# Antibody mutations against a DUF3055 domain-containing protein

Target, the DUF3055 domain-containing protein from Brevibacillus: MTFDYLYDQSENLFSRFITFATEKHRYDLAFFYSQHFDGKSIVLSLQNMRAALLSSEDISHDDSWVRSLEVPQEDVDIVSSFLAKTLSTLFKHDDLD

Starting Fv, with heavy (HC) and light (LC) chains each numbered sequentially: VH: QVQLLESGAELARPGASVKLSCKASGYISTSYFMQWVRQRPGQGLEWIGAINIKSGFIRYSQKFKGKATLTADTSSSTASMQLSSLASEDSAVYYCARRAENVAYWGQGTSVTVSS VL: DIQMTQSPSSLSASLGGKVTITCKANQDIVKFLAWYQHKPGKGPRLLIYYASNLASGISSRFSGSGSGRDYSFSISNLEPEDAATYYCLQYLHIKWTFGGGTKLEIK

The predicted pose of the binder on its target:
């Protein structure tokens, strides 16, 4: 049995790990940056291993990250502001190369 | 071509309720919020709330909690807003909008007139 | 809650001129600020997003700048069709806040 590669690329990338808490909940998040994601990042919850591919603009325009990251309703506004700020920081992949 | 078609003008008495609708047509991501905004005569734009038609996720402006109720029907790509306990200050033009990163689509506006 | 203070509330300007409108937020909104044009009988039109980016199909006569809490919007080479009311909008999170608006009249 054989297969053909249609796409095969490797890269070194930077990751950022942040733990923060609200009054009732703790968030352990990993962020993975790549030029391959064209301004988006993988946001991974280390607590449940759920992930989403997000830009800072995605945070304010839809709620897919609320479900993907299992954010409780009481924390949505706090986590929204945190993600928007974090995903818009100066540490984009191009800045780290 | 993306279009947002709002329901027709409403005339209501104080204390009544009205239900406004906004139907999306054309191809656009259904994961983005449908926004509701109003403008009273001589006043600026006011954000009312947002609903995701696909997920049913909702946020309201604090000012409009209890006044506005947002609902959606995924199969018809229609968002609706019910305004309850109407008063004269609720007379306004009501807009629906859908926003993406670099583009926005707005309905034509629905006039609601509350008179005794 | 995030509040937006927009100034001036109205202004008049001559054809071919330039105007500048400002918005100030009560907290850092990290450039999540848009500018809209609104004419009676029509829905608002998105001009600028993320403080300085032109929206799709919008003339480069419109420009925006700013960061943190302080943002500016300018129209150069004013045309008669620029007479409208202009609004800033913060969209840092899901809940929106509009500025109070600026009515622009062309002499």
């Amino acid at each position: 049995m054989t297969f053909d590669y249609l796409y095969d690329q490797s890269e070194n990338l930077f990751s950022r790990f942040i733990t923060f808490a609200t009054e009732k909940h703790r968030y352990d998040l990993a962020f993975f940056y790549s030029q391959h994601f064209d301004g988006k990042s993988i946001v991974l919850s280390l607590q449940n291993m759920r992930a989403a591919l997000l830009s800072s603009e995605d945070i304010s325009h839809d709620d897919s990250w609320v479900r993907s990251l299992e954010v409780p309703q009481e924390d949505v506004d706090i986590v929204s502001s945190f993600l928007a700020k974090t995903l818009s920081t100066l540490f984009k992949h191009d800045d780290l190369d | 071509q993306v279009q947002l078609l709002e329901s027709g003008a409403e005339l209501a008495r104080p204390g009544a309720s009205v239900k406004l609708s906004c139907k999306a047509s054309g191809y656009i991501s259904t994961s983005y919020f449908m926004q509701w905004v109003r403008q009273r005569p001589g006043q600026g734009l006011e954000w009312i709330g947002a609903i995701n038609i696909k997920s049913g996720f909702i946020r309201y402006s604090q000012k409009f909690k209890g006044k506005a109720t947002l609902t959606a029907d995924t199969s018809s790509s229609t968002a609706s807003m019910q305004l309850s306990s109407l008063a004269s200050e609720d007379s306004a033009v009501y807009y629906c909008a859908r926003r993406a990163e670099n583009v926005a689509y707005w309905g034509q506006g629905t006039s609601v007139t509350v008179s005794s | 809650d995030i509040q937006m203070t927009q100034s001036p509330s109205s202004l008049s300007a001559s054809l071919g001129g330039k105007v500048t409108i400002t918005c100030k937020a009560n907290q850092d909104i990290v450039k999540f600020l848009a500018w809209y044009q609104h004419k009676p009988g029509k829905g608002p039109r998105l001009l600028i997003y993320y403080a300085s980016n032109l929206a799709s199909g919008i003339s480069s006569r419109f420009s925006g700048s700013g960061s943190g809490r302080d943002y500016s919007f300018s129209i150069s080479n004013l045309e008669p069709e620029d007479a409208a009311t202009y609004y800033c909008l913060q969209y840092l999170h899901i809940k929106w806040t509009f500025g109070g608006g600026t009515k622009l009249e062309i002499k």

All structures and binding outcomes here are computed, and none has been checked by experiment.

## LC Y91R

Q: What does LC Y91R, in CDR-L3, do to the starting baseline?

A: Computed binding holds about level, so the baseline stays. Tyrosine lies against target E57 and H61, hydrogen-bonding to E57 and S60. Arginine bonds to target S60 and H61 instead, apparently an even trade.

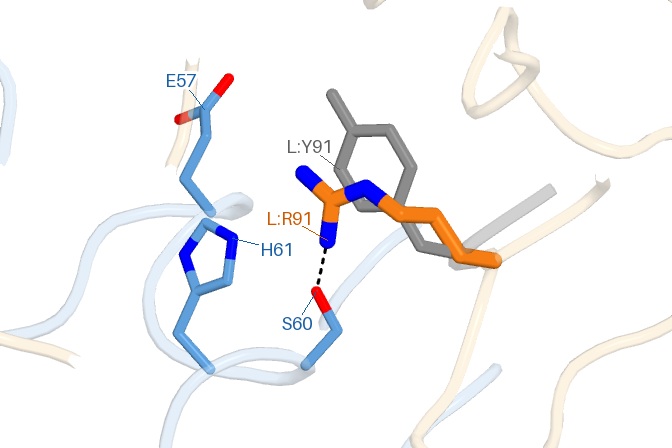
LC Y91R beside target E57, S60 and H61, with the old side chain gray, the new orange and the target blue. Throughout, dashed lines are the polar contacts of just the one model drawn; the text counts only contacts that most of the models share.

## HC R99D

Q: How does HC R99D, in CDR-H3, fare?

A: The predicted effect is strongly negative. Arginine rests against target H61, whereas the mutant cannot be placed reliably. Aspartate is shorter and probably unwelcome on this acidic surface.

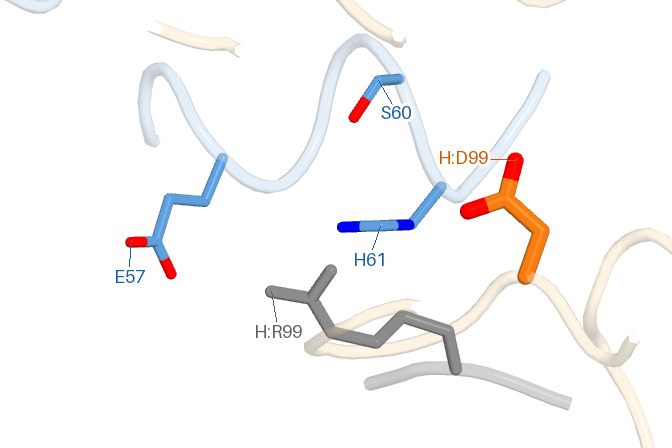
HC R99D with target E57, S60 and H61.

## LC F32Y, L92K

Q: What follows from LC F32Y in CDR-L1 plus L92K in CDR-L3?

A: Computed binding drops sharply, leaving no dependable pose. LC F32 covers target S56, A84 and S88, while LC L92 skims the helix bearing K85. An added hydroxyl or positive charge might be responsible.

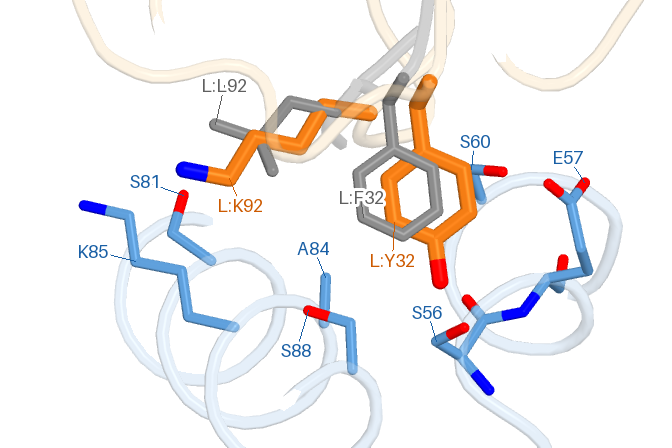
LC F32Y and L92K, overlaid on the earlier pose, near target S56, A84, K85 and S88.

## HC S31D, LC Y50Q, Y91A

Q: What about HC S31D (CDR-H1) with LC Y50Q (CDR-L2) and Y91A?

A: This mutant is far less likely to bind, by the model, and its placement is uncertain. It adds an acid near target D62 and D63 and removes two rings, one from target E57 and H61. The causes cannot be separated.

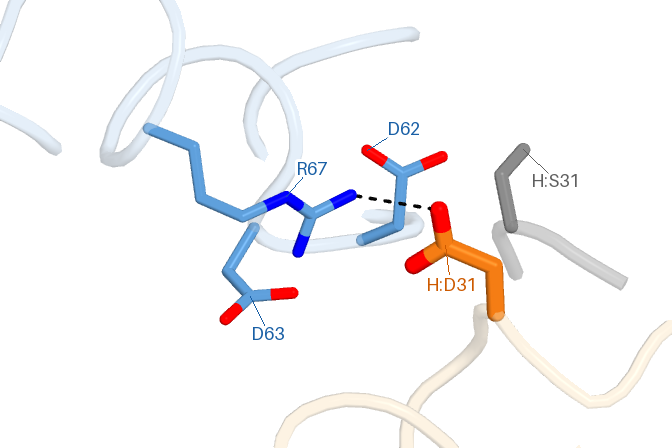
HC S31D with target D62, D63 and R67.

## LC V30A

Q: What happens with LC V30A, in CDR-L1?

A: Computed binding goes up, and this becomes the baseline. Valine presses against target K85, which alanine only grazes. Less bulk may let the loop settle, though the contacts alone do not explain the gain.

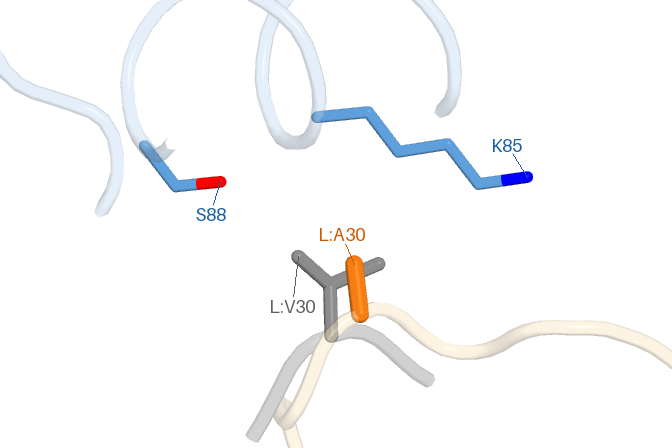
LC V30A with target K85 and S88.

## LC Y91S

Q: How does LC Y91S compare with the new baseline?

A: The predicted effect is negative. A backbone hydrogen bond to target S60 survives, but the ring's contact with S60 and H61 goes. Since arginine is tolerated here, reach seems to matter more than aromaticity.

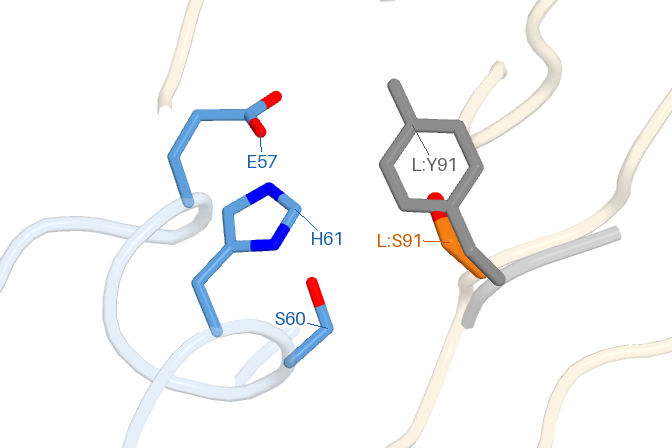
LC Y91S with target E57, S60 and H61.

## LC L92Y

Q: What does LC L92Y do?

A: Computed binding falls steeply, with no trustworthy pose. Leucine now nestles against target S81 and K85, where a rigid, larger ring may not fit.

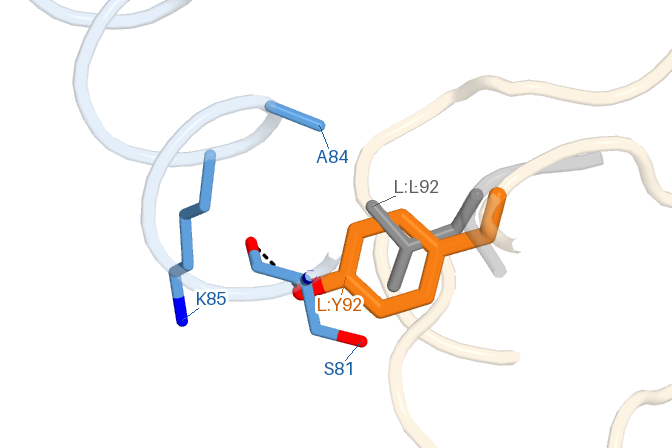
LC L92Y with target S81, A84 and K85.

## HC A100S, LC H93N

Q: What comes of HC A100S (CDR-H3) with LC H93N (CDR-L3)?

A: The mutant is more likely to bind, by the model, and both mutations join the baseline. Asparagine hydrogen-bonds to target S81, which histidine only brushes, and LC A30 closes on target K85. Serine, like alanine, hardly meets target H61. The new bond may help, but neither mutation is tested alone.

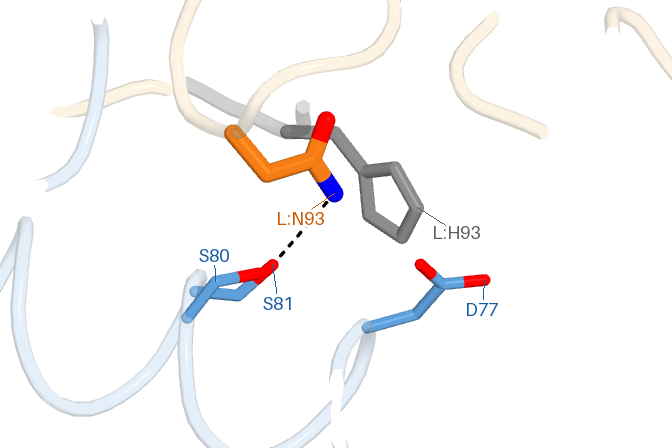
LC H93N with target D77, S80 and S81.

## HC S55Y

Q: How does HC S55Y, in CDR-H2, turn out?

A: Its predicted effect is severely negative, and no convincing complex forms. Serine hydrogen-bonds to target D63. Tyrosine carries its hydroxyl much farther out, probably too far to keep that bond without crowding.

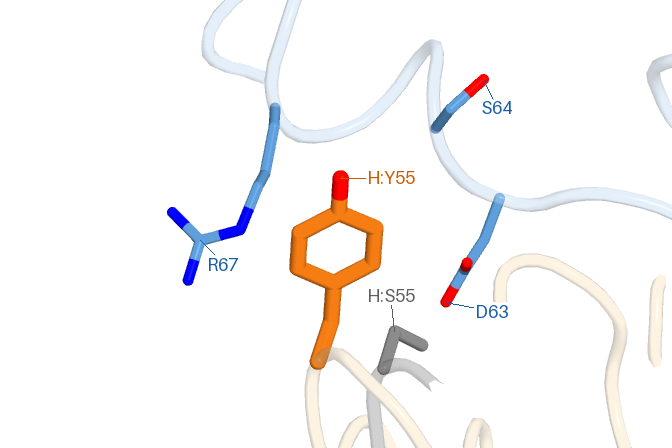
HC S55Y with target D63, S64 and R67.

## HC S55T, R99S

Q: And HC S55T together with R99S?

A: Computed binding goes down. Threonine preserves the bond to target D63, while serine swaps arginine's side-chain contact with target H61 for a backbone hydrogen bond. Losing arginine is the likelier cost, though unproven.

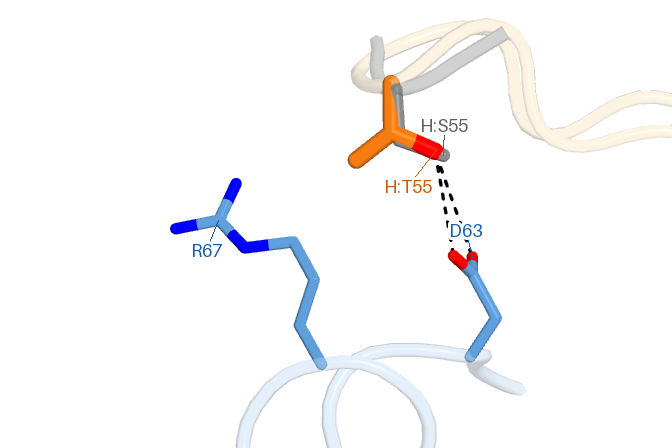
HC S55T with target D63 and R67.

## HC S55R, R59K, E101R

Q: What results from HC S55R and R59K (CDR-H2) with E101R (CDR-H3)?

A: By the model, binding is much less likely, and the pose is unresolved. The original residues supply, respectively, a hydrogen bond to target D63, a salt bridge to D77 and a hydrogen bond to H61. Extra positive charge evidently does not guarantee a fit to an acidic target.

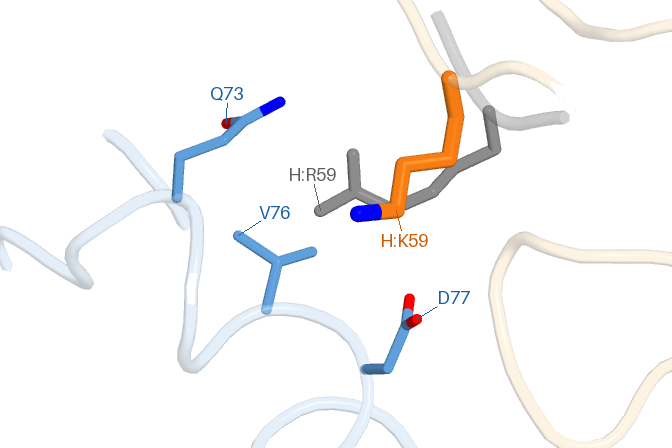
HC R59K with target Q73, V76 and D77.

## HC R59N, E101Y

Q: Where do HC R59N and E101Y lead?

A: The predicted effect is negative. Tyrosine removes an acid beside target E57, lies against E57 and H61, and bonds to D58. Asparagine, however, gives up the target D77 salt bridge and V76 contact, which may outweigh those gains.

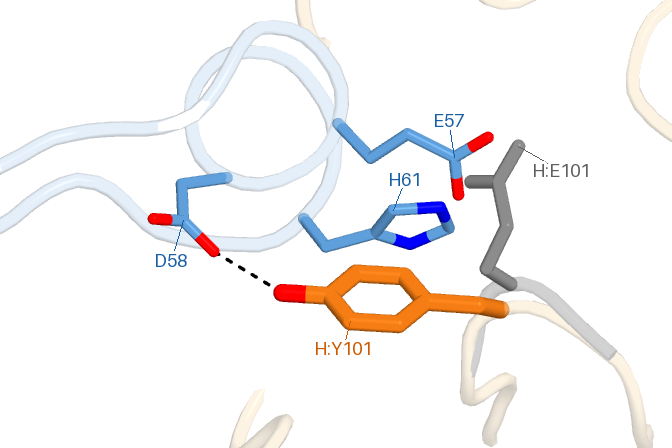
HC E101Y with target E57, D58 and H61.

## HC S31G, E101D, LC N93T

Q: What do HC S31G and E101D do alongside LC N93T?

A: Computed binding rises greatly, and all three enter the baseline. Aspartate remains near target E57's like charge and keeps the H61 bond, while adding backbone hydrogen bonds to both. HC Y32 gains a bond to target E57, and HC S100 a backbone bond to H61. Glycine and threonine lose bonds to target H61 and S81, respectively. A shorter acid may draw CDR-H3 closer, but the credit cannot be divided.

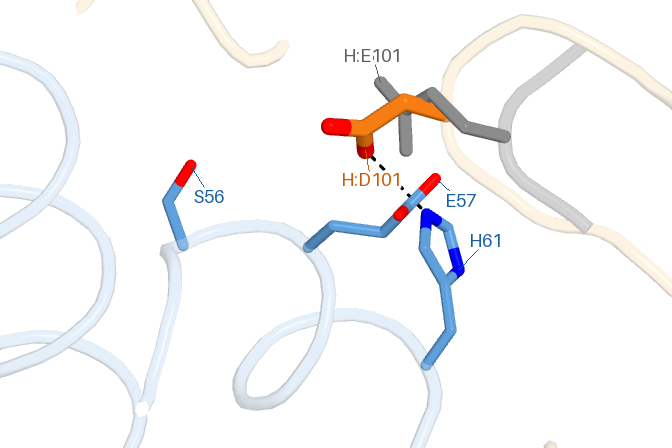
HC E101D with target S56, E57 and H61.

## HC F57I

Q: What is the effect of HC F57I, in CDR-H2?

A: The predicted effect is heavily negative. Phenylalanine spans target D63 and V76, but isoleucine reaches only D63. HC Y32 also loses target E57 and H61, despite new LC contacts, suggesting that the ring steadies the whole interface.

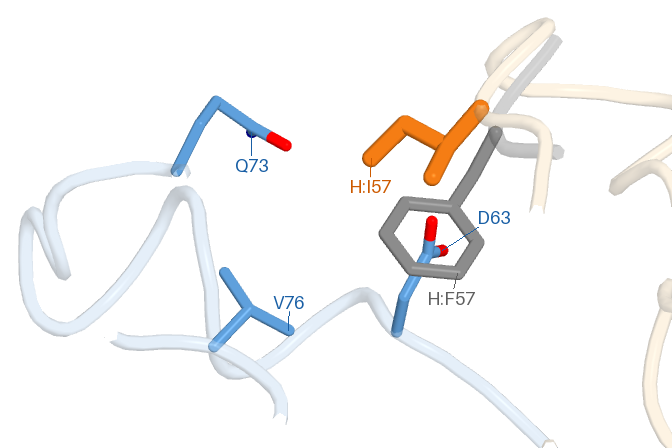
HC F57I with target D63, Q73 and V76.

## HC G31S, N52L, S55T

Q: How do HC G31S, N52L (CDR-H2) and S55T fare together?

A: Computed binding plunges, with no reliable placement. Leucine cannot make asparagine's hydrogen bonds to target D62 and D63. It is the main suspect, because HC S31 and T55 each appear in earlier complexes that hold together.

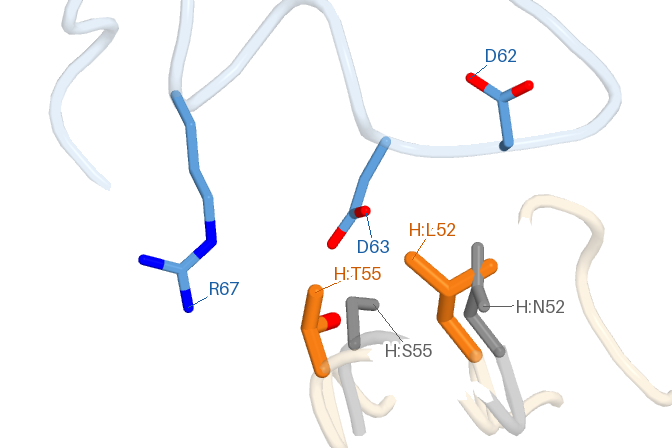
HC N52L and S55T with target D62, D63 and R67.

## HC R99N, D101K, LC F32H

Q: What happens when HC R99N and D101K accompany LC F32H?

A: The model makes this mutant far less likely to bind. Asparagine scarcely reaches target H61, and histidine keeps target A84 but loses S88. Lysine touches target E57 yet, despite its opposite charge, forms no salt bridge and forfeits aspartate's hydrogen bonds. The weakened network around target E57 and H61 plausibly contributes.

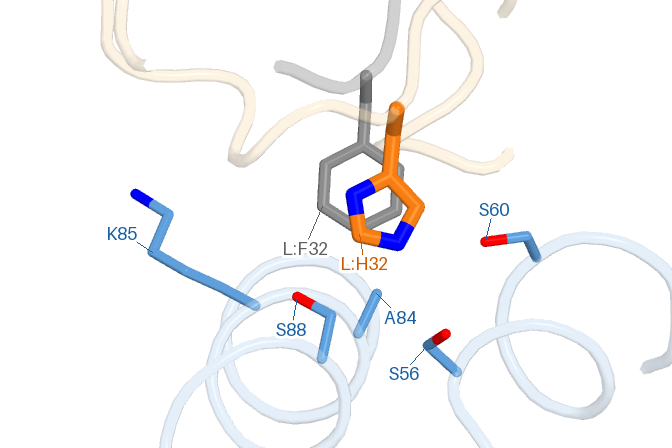
LC F32H with target S56, A84 and S88.

## HC S100T, LC F32W, I94G

Q: What about HC S100T with LC F32W and I94G (CDR-L3)?

A: Computed binding goes far down. Threonine loses the backbone bond to target H61, and glycine abandons target S80. Tryptophan gains target S56 and E57 but leaves S88. It may displace HC Y32, which loses target E57, though any of the three could be responsible.

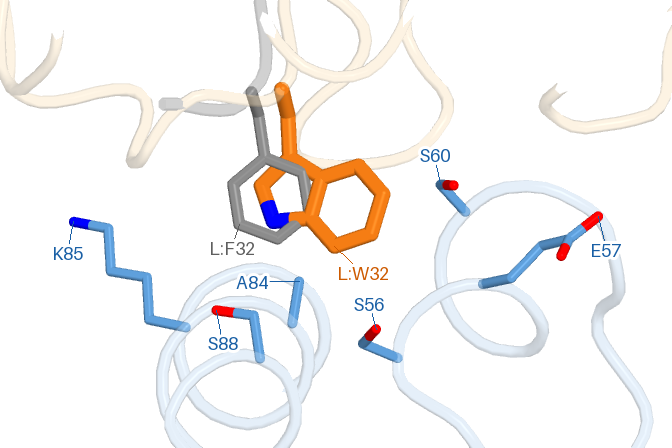
LC F32W with target S56, E57, A84 and S88.

## HC R99S, LC F32L, Y50Q

Q: What does HC R99S do with LC F32L and Y50Q?

A: The predicted effect is negative. Serine again offers target H61 only a backbone bond, leucine makes just glancing contact with target A84 and S88, and glutamine loses tyrosine's hold on S88. Smaller side chains seem to leave both patches underfilled.

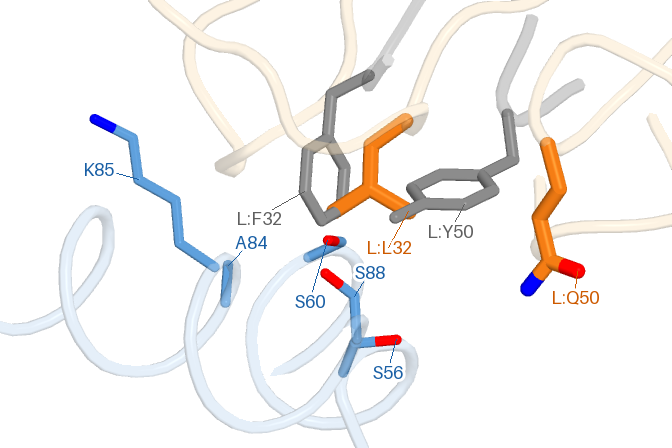
LC F32L and Y50Q with target S56, A84 and S88.

## What the target wants

The best design carries HC S31G, A100S and E101D with LC V30A and H93T. Its modelled interface is confident, and its predicted binding far exceeds the start's.

Its sequence: VH: QVQLLESGAELARPGASVKLSCKASGYISTGYFMQWVRQRPGQGLEWIGAINIKSGFIRYSQKFKGKATLTADTSSSTASMQLSSLASEDSAVYYCARRSDNVAYWGQGTSVTVSS VL: DIQMTQSPSSLSASLGGKVTITCKANQDIAKFLAWYQHKPGKGPRLLIYYASNLASGISSRFSGSGSGRDYSFSISNLEPEDAATYYCLQYLTIKWTFGGGTKLEIK

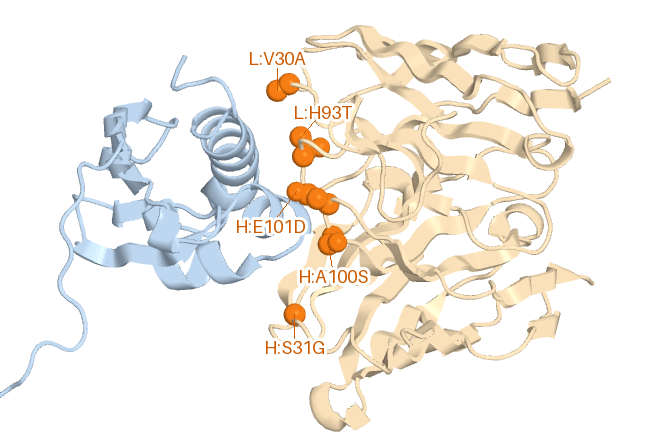
The final complex, with the target pale blue, the binder pale orange and mutated side chains as orange spheres.

Around target E57 and H61, the predictions favor hydrogen bonds from HC Y32, F33, S100 and D101, backed by long or aromatic side chains at HC R99 and LC Y91. Target D62 and D63 suit compact polar partners, HC N52 and S55. HC F57 supplies a ring reaching target V76, and HC R59 a positive charge for D77.

Along the target helix from S80 to S88, the predictions favor a small LC A30, aromatic LC F32 and Y50, and aliphatic LC L92 and I94, although several are tested only in combination.

They disfavor bulky rings at HC 55 and LC 92, an acid at HC 99, a small residue at LC 91 and isoleucine at HC 57. Adding positive charge simply because the target is acidic brings no predicted gain in these mutants.